# A helical minibinder against a phosphoribosyltransferase

Let's begin with an arginine. It stands on a strand of our target, a phosphoribosyltransferase from Alphaproteobacteria, where its long arm can meet hydrophobic side chains and its charged tip can pair with acids. Across from it lies a 67-residue binder with two helices.

Here is the target: MSAVPDLAPPPYRIALPTGRLTIRVDHSRWPLEALCDFAARENPKRGYLVVSRVLGRHLPARPSVMRRSVRDLASAIPVDLPGPVLVIGLAETAVCLGQTLHEEWQRQTGREDAGFIHSTRQRVDAPLLCRFEEPHSHASAHLIYRPQFDALACPRSLVIVDDEISTGTTVRNLAAALIAEWPQVERVVVATLTDWTAGTKRWTVMPRPTEVVSLLRGQLDWTPATDHQVDPGFEARAGSLGTMPTHVNHGRLGRSDSPDTLPVEPLPDGTDPLRIIGTGEFTYLPFRLAERLEAEGRDVVVQATSRSPARIGGAMATKLCFGDNYDTGVANYLYNADAADGRRNWICHETPIASVDPALISALDATILGWR

And here is the starting binder: GSSEDSPEDSPELKRARKVVKQLADLKEKLLQVYYAGKPDSEEAEALRKEIFEKVDELEELYEIMRR

A model of the two together, with the target as the first chain:
Amino acid sequence: MSAVPDLAPPPYRIALPTGRLTIRVDHSRWPLEALCDFAARENPKRGYLVVSRVLGRHLPARPSVMRRSVRDLASAIPVDLPGPVLVIGLAETAVCLGQTLHEEWQRQTGREDAGFIHSTRQRVDAPLLCRFEEPHSHASAHLIYRPQFDALACPRSLVIVDDEISTGTTVRNLAAALIAEWPQVERVVVATLTDWTAGTKRWTVMPRPTEVVSLLRGQLDWTPATDHQVDPGFEARAGSLGTMPTHVNHGRLGRSDSPDTLPVEPLPDGTDPLRIIGTGEFTYLPFRLAERLEAEGRDVVVQATSRSPARIGGAMATKLCFGDNYDTGVANYLYNADAADGRRNWICHETPIASVDPALISALDATILGWR
Amino acid sequence: GSSEDSPEDSPELKRARKVVKQLADLKEKLLQVYYAGKPDSEEAEALRKEIFEKVDELEELYEIMRR
Repeated sequence: MSAVPDLAPPPYRIALPTGRLTIRVDHSRWPLEALCDFAARENPKRGYLVVSRVLGRHLPARPSVMRRSVRDLASAIPVDLPGPVLVIGLAETAVCLGQTLHEEWQRQTGREDAGFIHSTRQRVDAPLLCRFEEPHSHASAHLIYRPQFDALACPRSLVIVDDEISTGTTVRNLAAALIAEWPQVERVVVATLTDWTAGTKRWTVMPRPTEVVSLLRGQLDWTPATDHQVDPGFEARAGSLGTMPTHVNHGRLGRSDSPDTLPVEPLPDGTDPLRIIGTGEFTYLPFRLAERLEAEGRDVVVQATSRSPARIGGAMATKLCFGDNYDTGVANYLYNADAADGRRNWICHETPIASVDPALISALDATILGWR
Repeated sequence: GSSEDSPEDSPELKRARKVVKQLADLKEKLLQVYYAGKPDSEEAEALRKEIFEKVDELEELYEIMRR
């Protein structure tokens, strides 16, 4: 899908019970329909959710399709960024996206001076670099720890990765916080699957020269339904930070390599179609396992658990609700994991062995695979 | 889970659910056409037209349900 024709001069329309989206695509390398679908959600400020078709979270995605999307995105990142380059994935949705992007960009450019870190909602006994919050959230904090690799200690370029950019406020605030800690940073790249900012002046107020790269750039125009009900349970959740040990570092404390380790349990025998399910922030190694299996000829899709409540309908055909395996007190969801599709389910986790909610295991008749 | 229909549901709500399912099916077909490398084909265009018509119908249903 490296050369995608321009498919739609007229606006796209999406009808939701919560309102209407009108979408104008300004520029795209991938058709909108291959990148996104849409769902209604219970949010007083935004009654829709952009649901990725390539990310492998809410909708199943083929590992090869996800890889191709990242390969195409990486090709848009400038090759001549001053090094060292730090790629930063915003949890949860851009952990795998960002880590795969770091891998692909290094492979395409031949650079050896780049590293990856992702943000986290987990307290770790390690030096904190910064804390940032989403606007309009009360208790949701994002943490970024100092990378534990000397080559990443003083980056001159940042690549900030998120699955979509709407206002750019979160990225601007993050960039400001990072540059306060690293005033030698010269360049910022914002890498995203879908850019909905329409090139607004928000980028001219960034603390350093900033370029946005994407697979699709466009404009979302939301018209809420007049009588849309607000779900009173949609509020920020107290106690949302978990705790993880320092030795569990798949990207949270920084990595310069692209790990490809296997779970500690033996993989089940068989040739049945698979659904490989990441949990929370733990999505890259499950994806790599899925890629290996797909390359061997197995019928595999990837998905992941989510903290985001959405309504059934549109992109969300089914929903399971269960407890968070990071013990944060936050409800988790798994969308579109319908056992009627004949797939065996493998739940992949970085947390203690008994952390996965038995209700989820039972609902999926799942195999549980842990990484250390 | 969600229940598809209940006896108390309005005819408009029942139809809207059916249209949503039809849209999901059409979008899946279009996605497979894209994966086959044929985004400009007559098949893709026919699917886009069907999707557009279903979106029109769904908008009308939601407007009726909102009064």

Every structure and every verdict on binding here comes from computation, not from experiment.

Our arginine is the target's R13. From the binder's second helix, F52 and V55 rest against it, while D56 and E59 form salt bridges with it. The first helix covers the target's P31, E33, A34 and D37. We compare each mutant with the current lead, the best design up to that point.

## Y62→K

In the binder's second helix, Y62 lies against the target's A15, L16 and P17. Putting lysine here is predicted to weaken binding sharply, so we keep the starting design. The mutant has no reliable placement on the target. Presumably a flexible, charged chain is a poor substitute for a ring on this nonpolar patch.

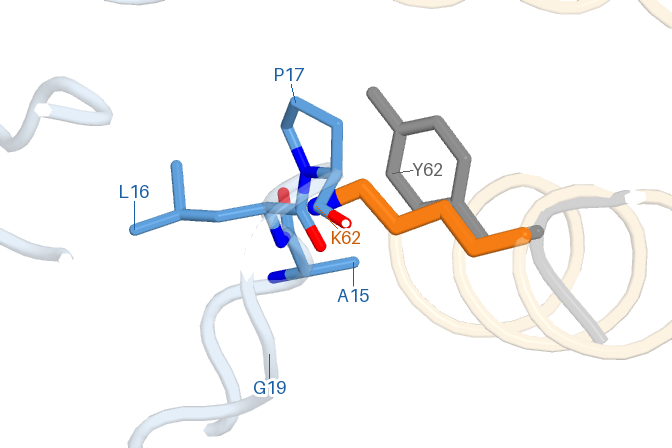
Y62→K laid onto the earlier pose near target A15, L16 and P17, with the old side chain gray, the new one orange and target residues blue. The close-ups each come from a single predicted structure, whose polar contacts are dashed; the text counts only contacts that most of the models share.

## G1→S + R66→H

At one end of the binder, G1 grazes the target's K319; at the other, R66 leans on the target's A225. Together, these mutations are predicted to strengthen binding, and the mutant becomes the current lead.

S1 only brushes target T318, while H66 keeps the A225 contact and adds a hydrogen bond to the backbone of P17. That bond is a plausible explanation, but we cannot separate the two mutations.

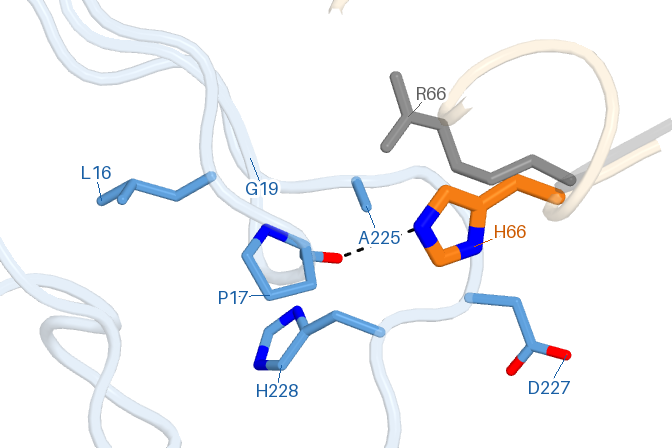
R66→H beside target P17, A225 and D227.

## S2→D + E63→R

Both binder positions are peripheral: S2, in the opening loop, skims target I312, and E63, in the second helix, just reaches target R20. Predicted binding is essentially unchanged, and we take neither mutation forward. Although H66 picks up target D227, neither new side chain holds a lasting contact, which may be why their charges matter so little.

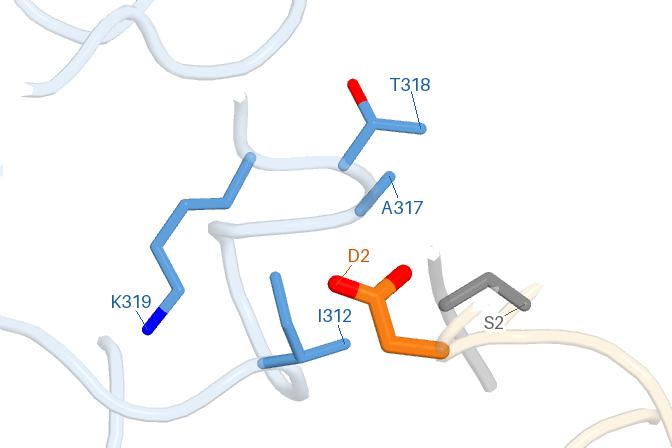
S2→D near target I312, T318 and K319.

## H66→V

Now take the binder's H66, which bonds to the target's P17 backbone and touches A225. With valine, we see a large predicted weakening of binding, so histidine stays. No convincing complex emerges. Valine's short side chain cannot form hydrogen bonds, and its branching is less suited to a helix; either could contribute.

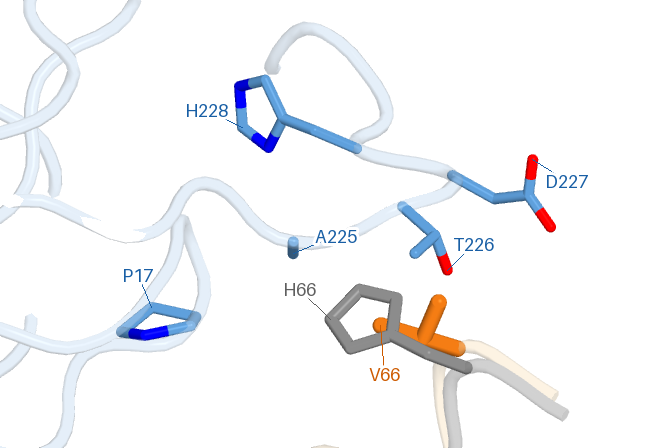
H66→V with target P17, A225 and D227.

## S1→E

The binder's S1 makes only glancing contact with target T318. Glutamate leaves predicted binding about where it was, and the current lead keeps serine.

Yet E1 settles against target I312 and K319, engaging K319 through both a salt bridge and a hydrogen bond between backbones. Meanwhile, binder E59 loses its salt bridge to target R20. The gains and the loss may cancel.

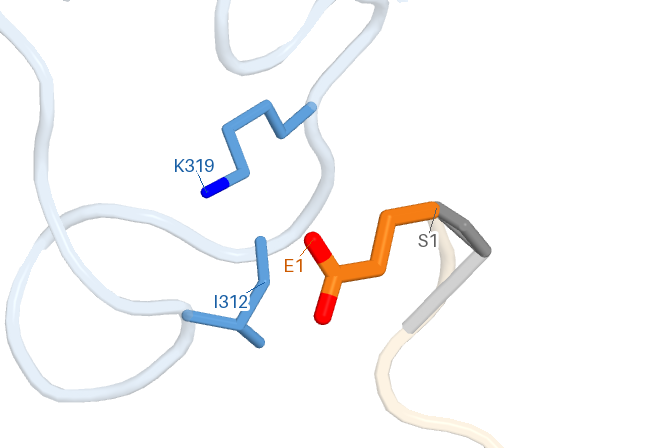
S1→E next to target I312 and K319.

## V55→I

Back at the target's R13, we have V55 of the second helix resting against it. Isoleucine, just one carbon larger, is predicted to weaken binding, and we set it aside. I55 still touches R13, and H66 gains target D227, but E59's bridge to target R20 disappears. Perhaps the extra bulk nudges the helix out of position.

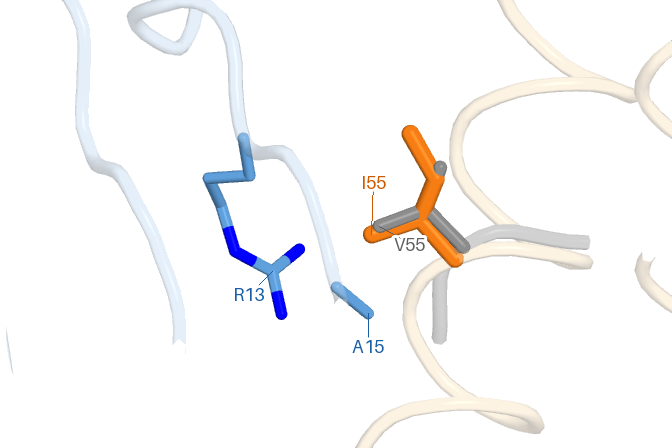
V55→I facing target R13 and A15.

## K27→R

On the binder's first helix, K27 forms a salt bridge with target D37. Arginine carries the same charge, and it is predicted to weaken binding severely. We keep lysine.

There is no dependable structure to inspect. The target's own R53 is nearby, though, so a bulkier positive group may be hard to accommodate.

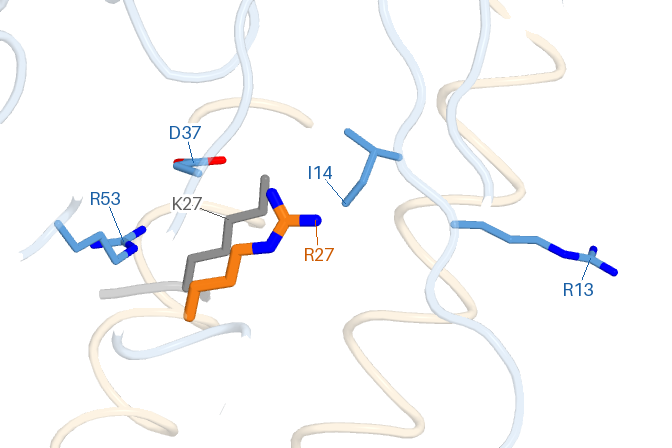
K27→R among target R13, D37 and R53.

## L30→V + Y34→R

Further along that helix, L30 touches target E33, and Y34 covers target P31 and E33. Predicted binding is much weaker for this pair, and the current lead stands. The mutant finds no trustworthy position. Lost hydrophobic packing is a reasonable guess, but this comparison cannot tell us which mutation is responsible.

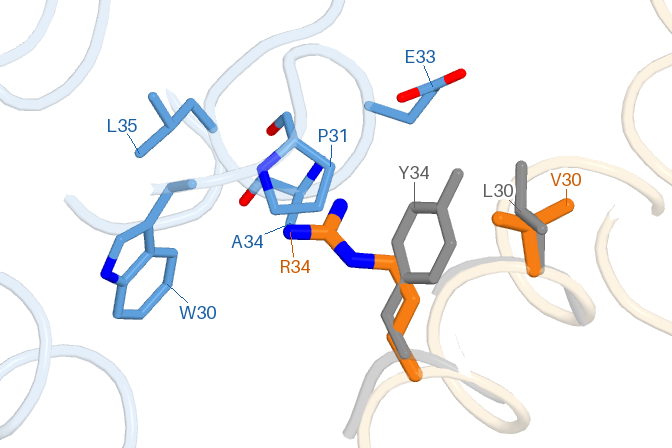
L30→V + Y34→R laid onto the earlier pose, near target P31, E33 and A34.

## L23→Y

L23, also on the binder's first helix, has no stable contact with the target. Tyrosine here is predicted to strengthen binding greatly, and we carry it forward.

Y23 hydrogen-bonds to target D37 and lies against G314. Binder V20 now meets target G313 and A317, and H66 bonds to target D227. Some contacts go: binder L31 with R53, L58 with A15, and E59's salt bridge with R20. The likely advantage is that tyrosine spans a gap leucine cannot, bringing a hydroxyl to the aspartate.

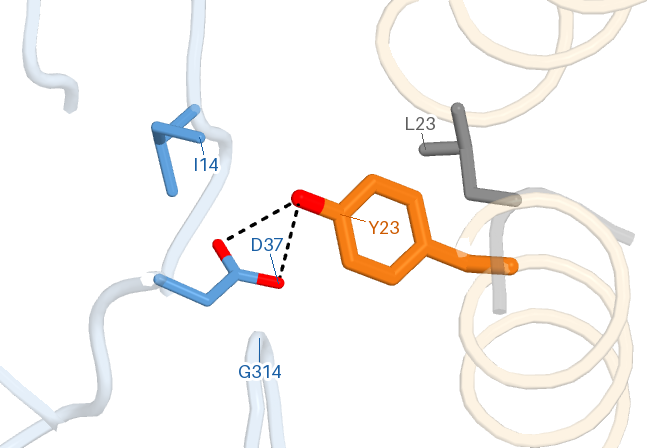
L23→Y with target I14, D37 and G314.

## H66→W

In the current lead, H66 hydrogen-bonds to target D227 and the P17 backbone, and rests on A225 and D227. Tryptophan is predicted to weaken binding, so we retain histidine.

W66 preserves the P17 bond, touches target P17, G19 and A225, and makes a backbone hydrogen bond with T226, but it gives up D227. A compact polar ring may simply fit these loops better than a large one.

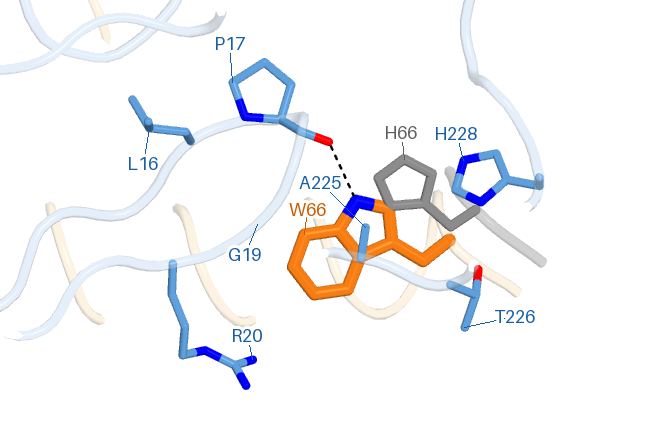
H66→W amid target P17, G19, A225 and T226.

## E59→D

The second helix's E59 pairs with target R13 and lies alongside R20. Changing it to aspartate brings a steep predicted weakening of binding, and glutamate remains. The bound arrangement becomes uncertain. Since the charge is the same, we might infer that the shorter side chain lacks the reach, though aspartate is also a poorer helix former.

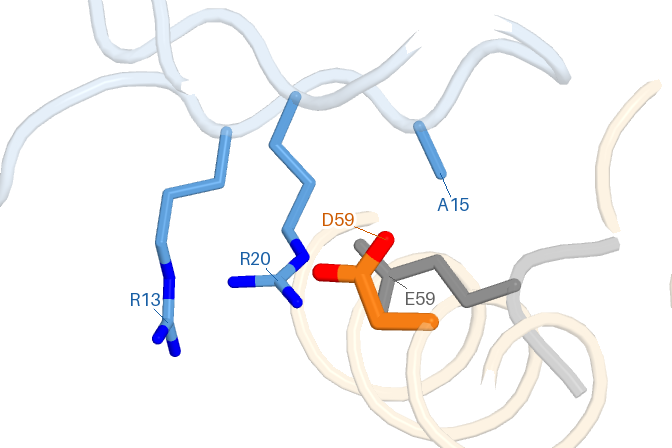
E59→D near target R13, A15 and R20.

## Y62→W

We return to binder Y62, on the target's A15, L16 and P17, this time with another aromatic residue. The mutation is predicted to weaken binding drastically, and we drop it. Again we get no credible complex. Taken with the lysine result, this suggests that the patch selects for size and shape as well as hydrophobic surface.

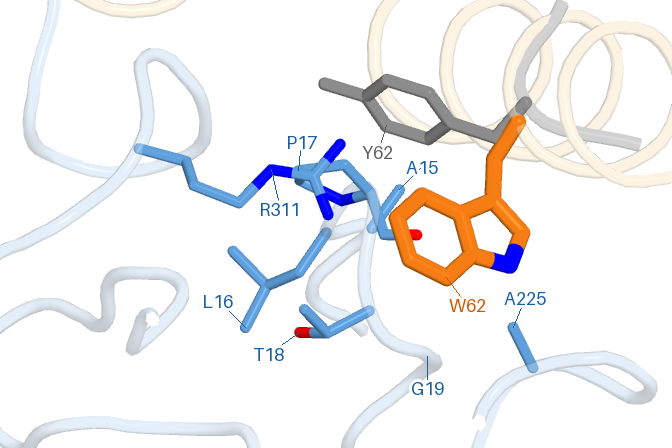
Y62→W laid onto the earlier pose, beside target A15, L16 and P17.

## Y34→R

The first helix's Y34 now sits against target P31 and A34. Arginine alone is predicted to weaken binding heavily, leaving the current lead in place. This mutant cannot be placed reliably either, so Y34→R could account for the earlier pair's result. Despite the target's nearby E33, this spot seems to prefer nonpolar contact to a positive charge.

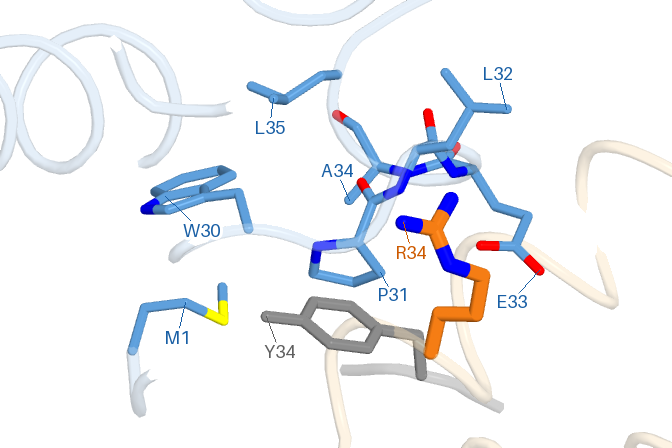
Y34→R laid onto the earlier pose, by target P31, E33 and A34.

## Y34→I

What about isoleucine in place of that same tyrosine, over target P31 and A34? It is predicted to strengthen binding, and this mutant becomes the current lead.

I34 nestles against target E33, while binder S3 reaches target I312 and L31 regains target R53. A smaller hydrophobic side chain may let the binder seat itself more comfortably.

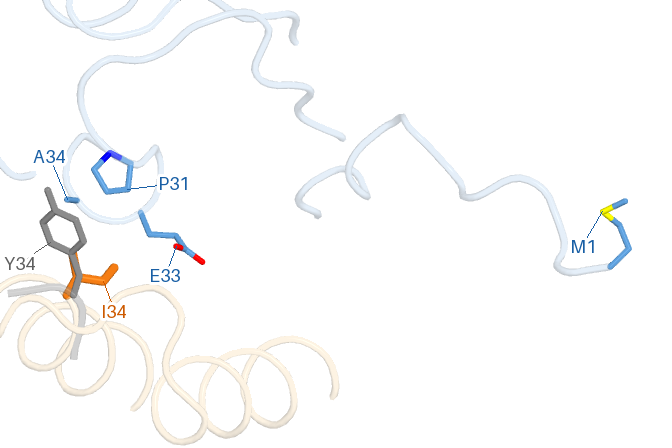
Y34→I with target P31, E33 and A34.

## V20→Q

V20, in the binder's first helix, contacts G313 and A317 in a target loop. With glutamine, binding is predicted to weaken, so valine stays. Q20 merely grazes target G314. Binder I34 gains target P31, but Y23 loses its hold on D37 and S3 leaves I312. The longer, polar side chain probably fits the loop poorly and unsettles its neighbours.

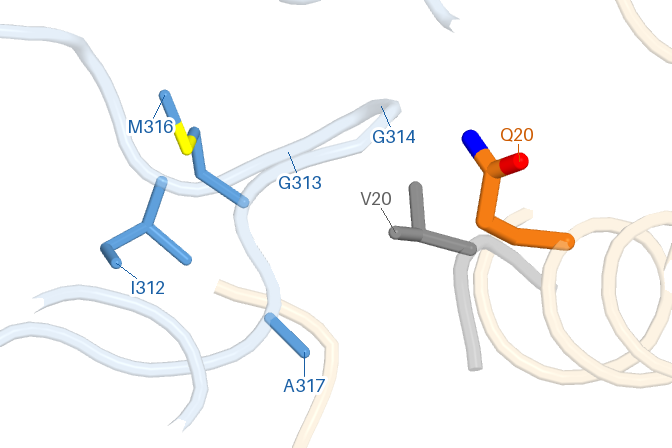
V20→Q at target G313, G314 and A317.

## What this target wants

The best design overall carries G1→S + L23→Y + Y34→I + R66→H. Its interface is modelled with confidence, and its predicted binding is far stronger than the starting design's.

Here is its sequence: SSSEDSPEDSPELKRARKVVKQYADLKEKLLQVIYAGKPDSEEAEALRKEIFEKVDELEELYEIMHR

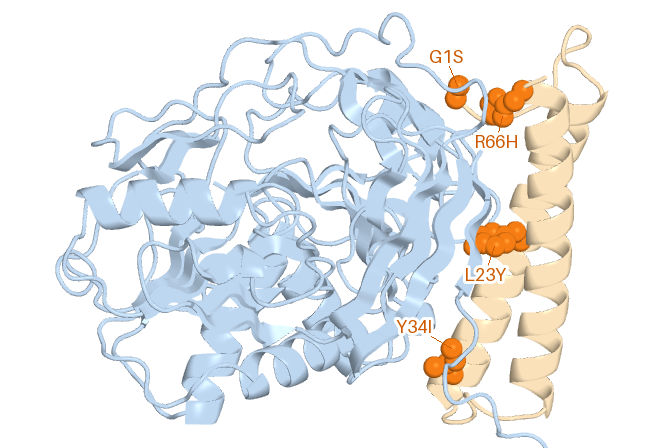
The whole final complex, with the target pale blue, the binder pale orange and side chains that differ from the start as orange spheres.

On the binder's first helix, the predictions favor a small hydrophobic residue at 20 against the target's G313 and A317, tyrosine at 23 and lysine at 27 to share target D37, and isoleucine at 34 beside target E33. On the second helix, they favor valine at 55 and glutamate at 59 for target R13, tyrosine at 62 over A15 to P17, and histidine at 66 for the P17 backbone. Binder R48 and D56 also form salt bridges, with target E33 and R13 respectively, though no mutant tests them.

The predictions offer little reward for acids at the binder's N-terminus. They argue against positive charge at 34 or 62, glutamine at 20, and valine or tryptophan at 66. And they urge care with seemingly conservative swaps: at 27, 55, 59 and 62, similar chemistry in a different size is predicted to weaken binding.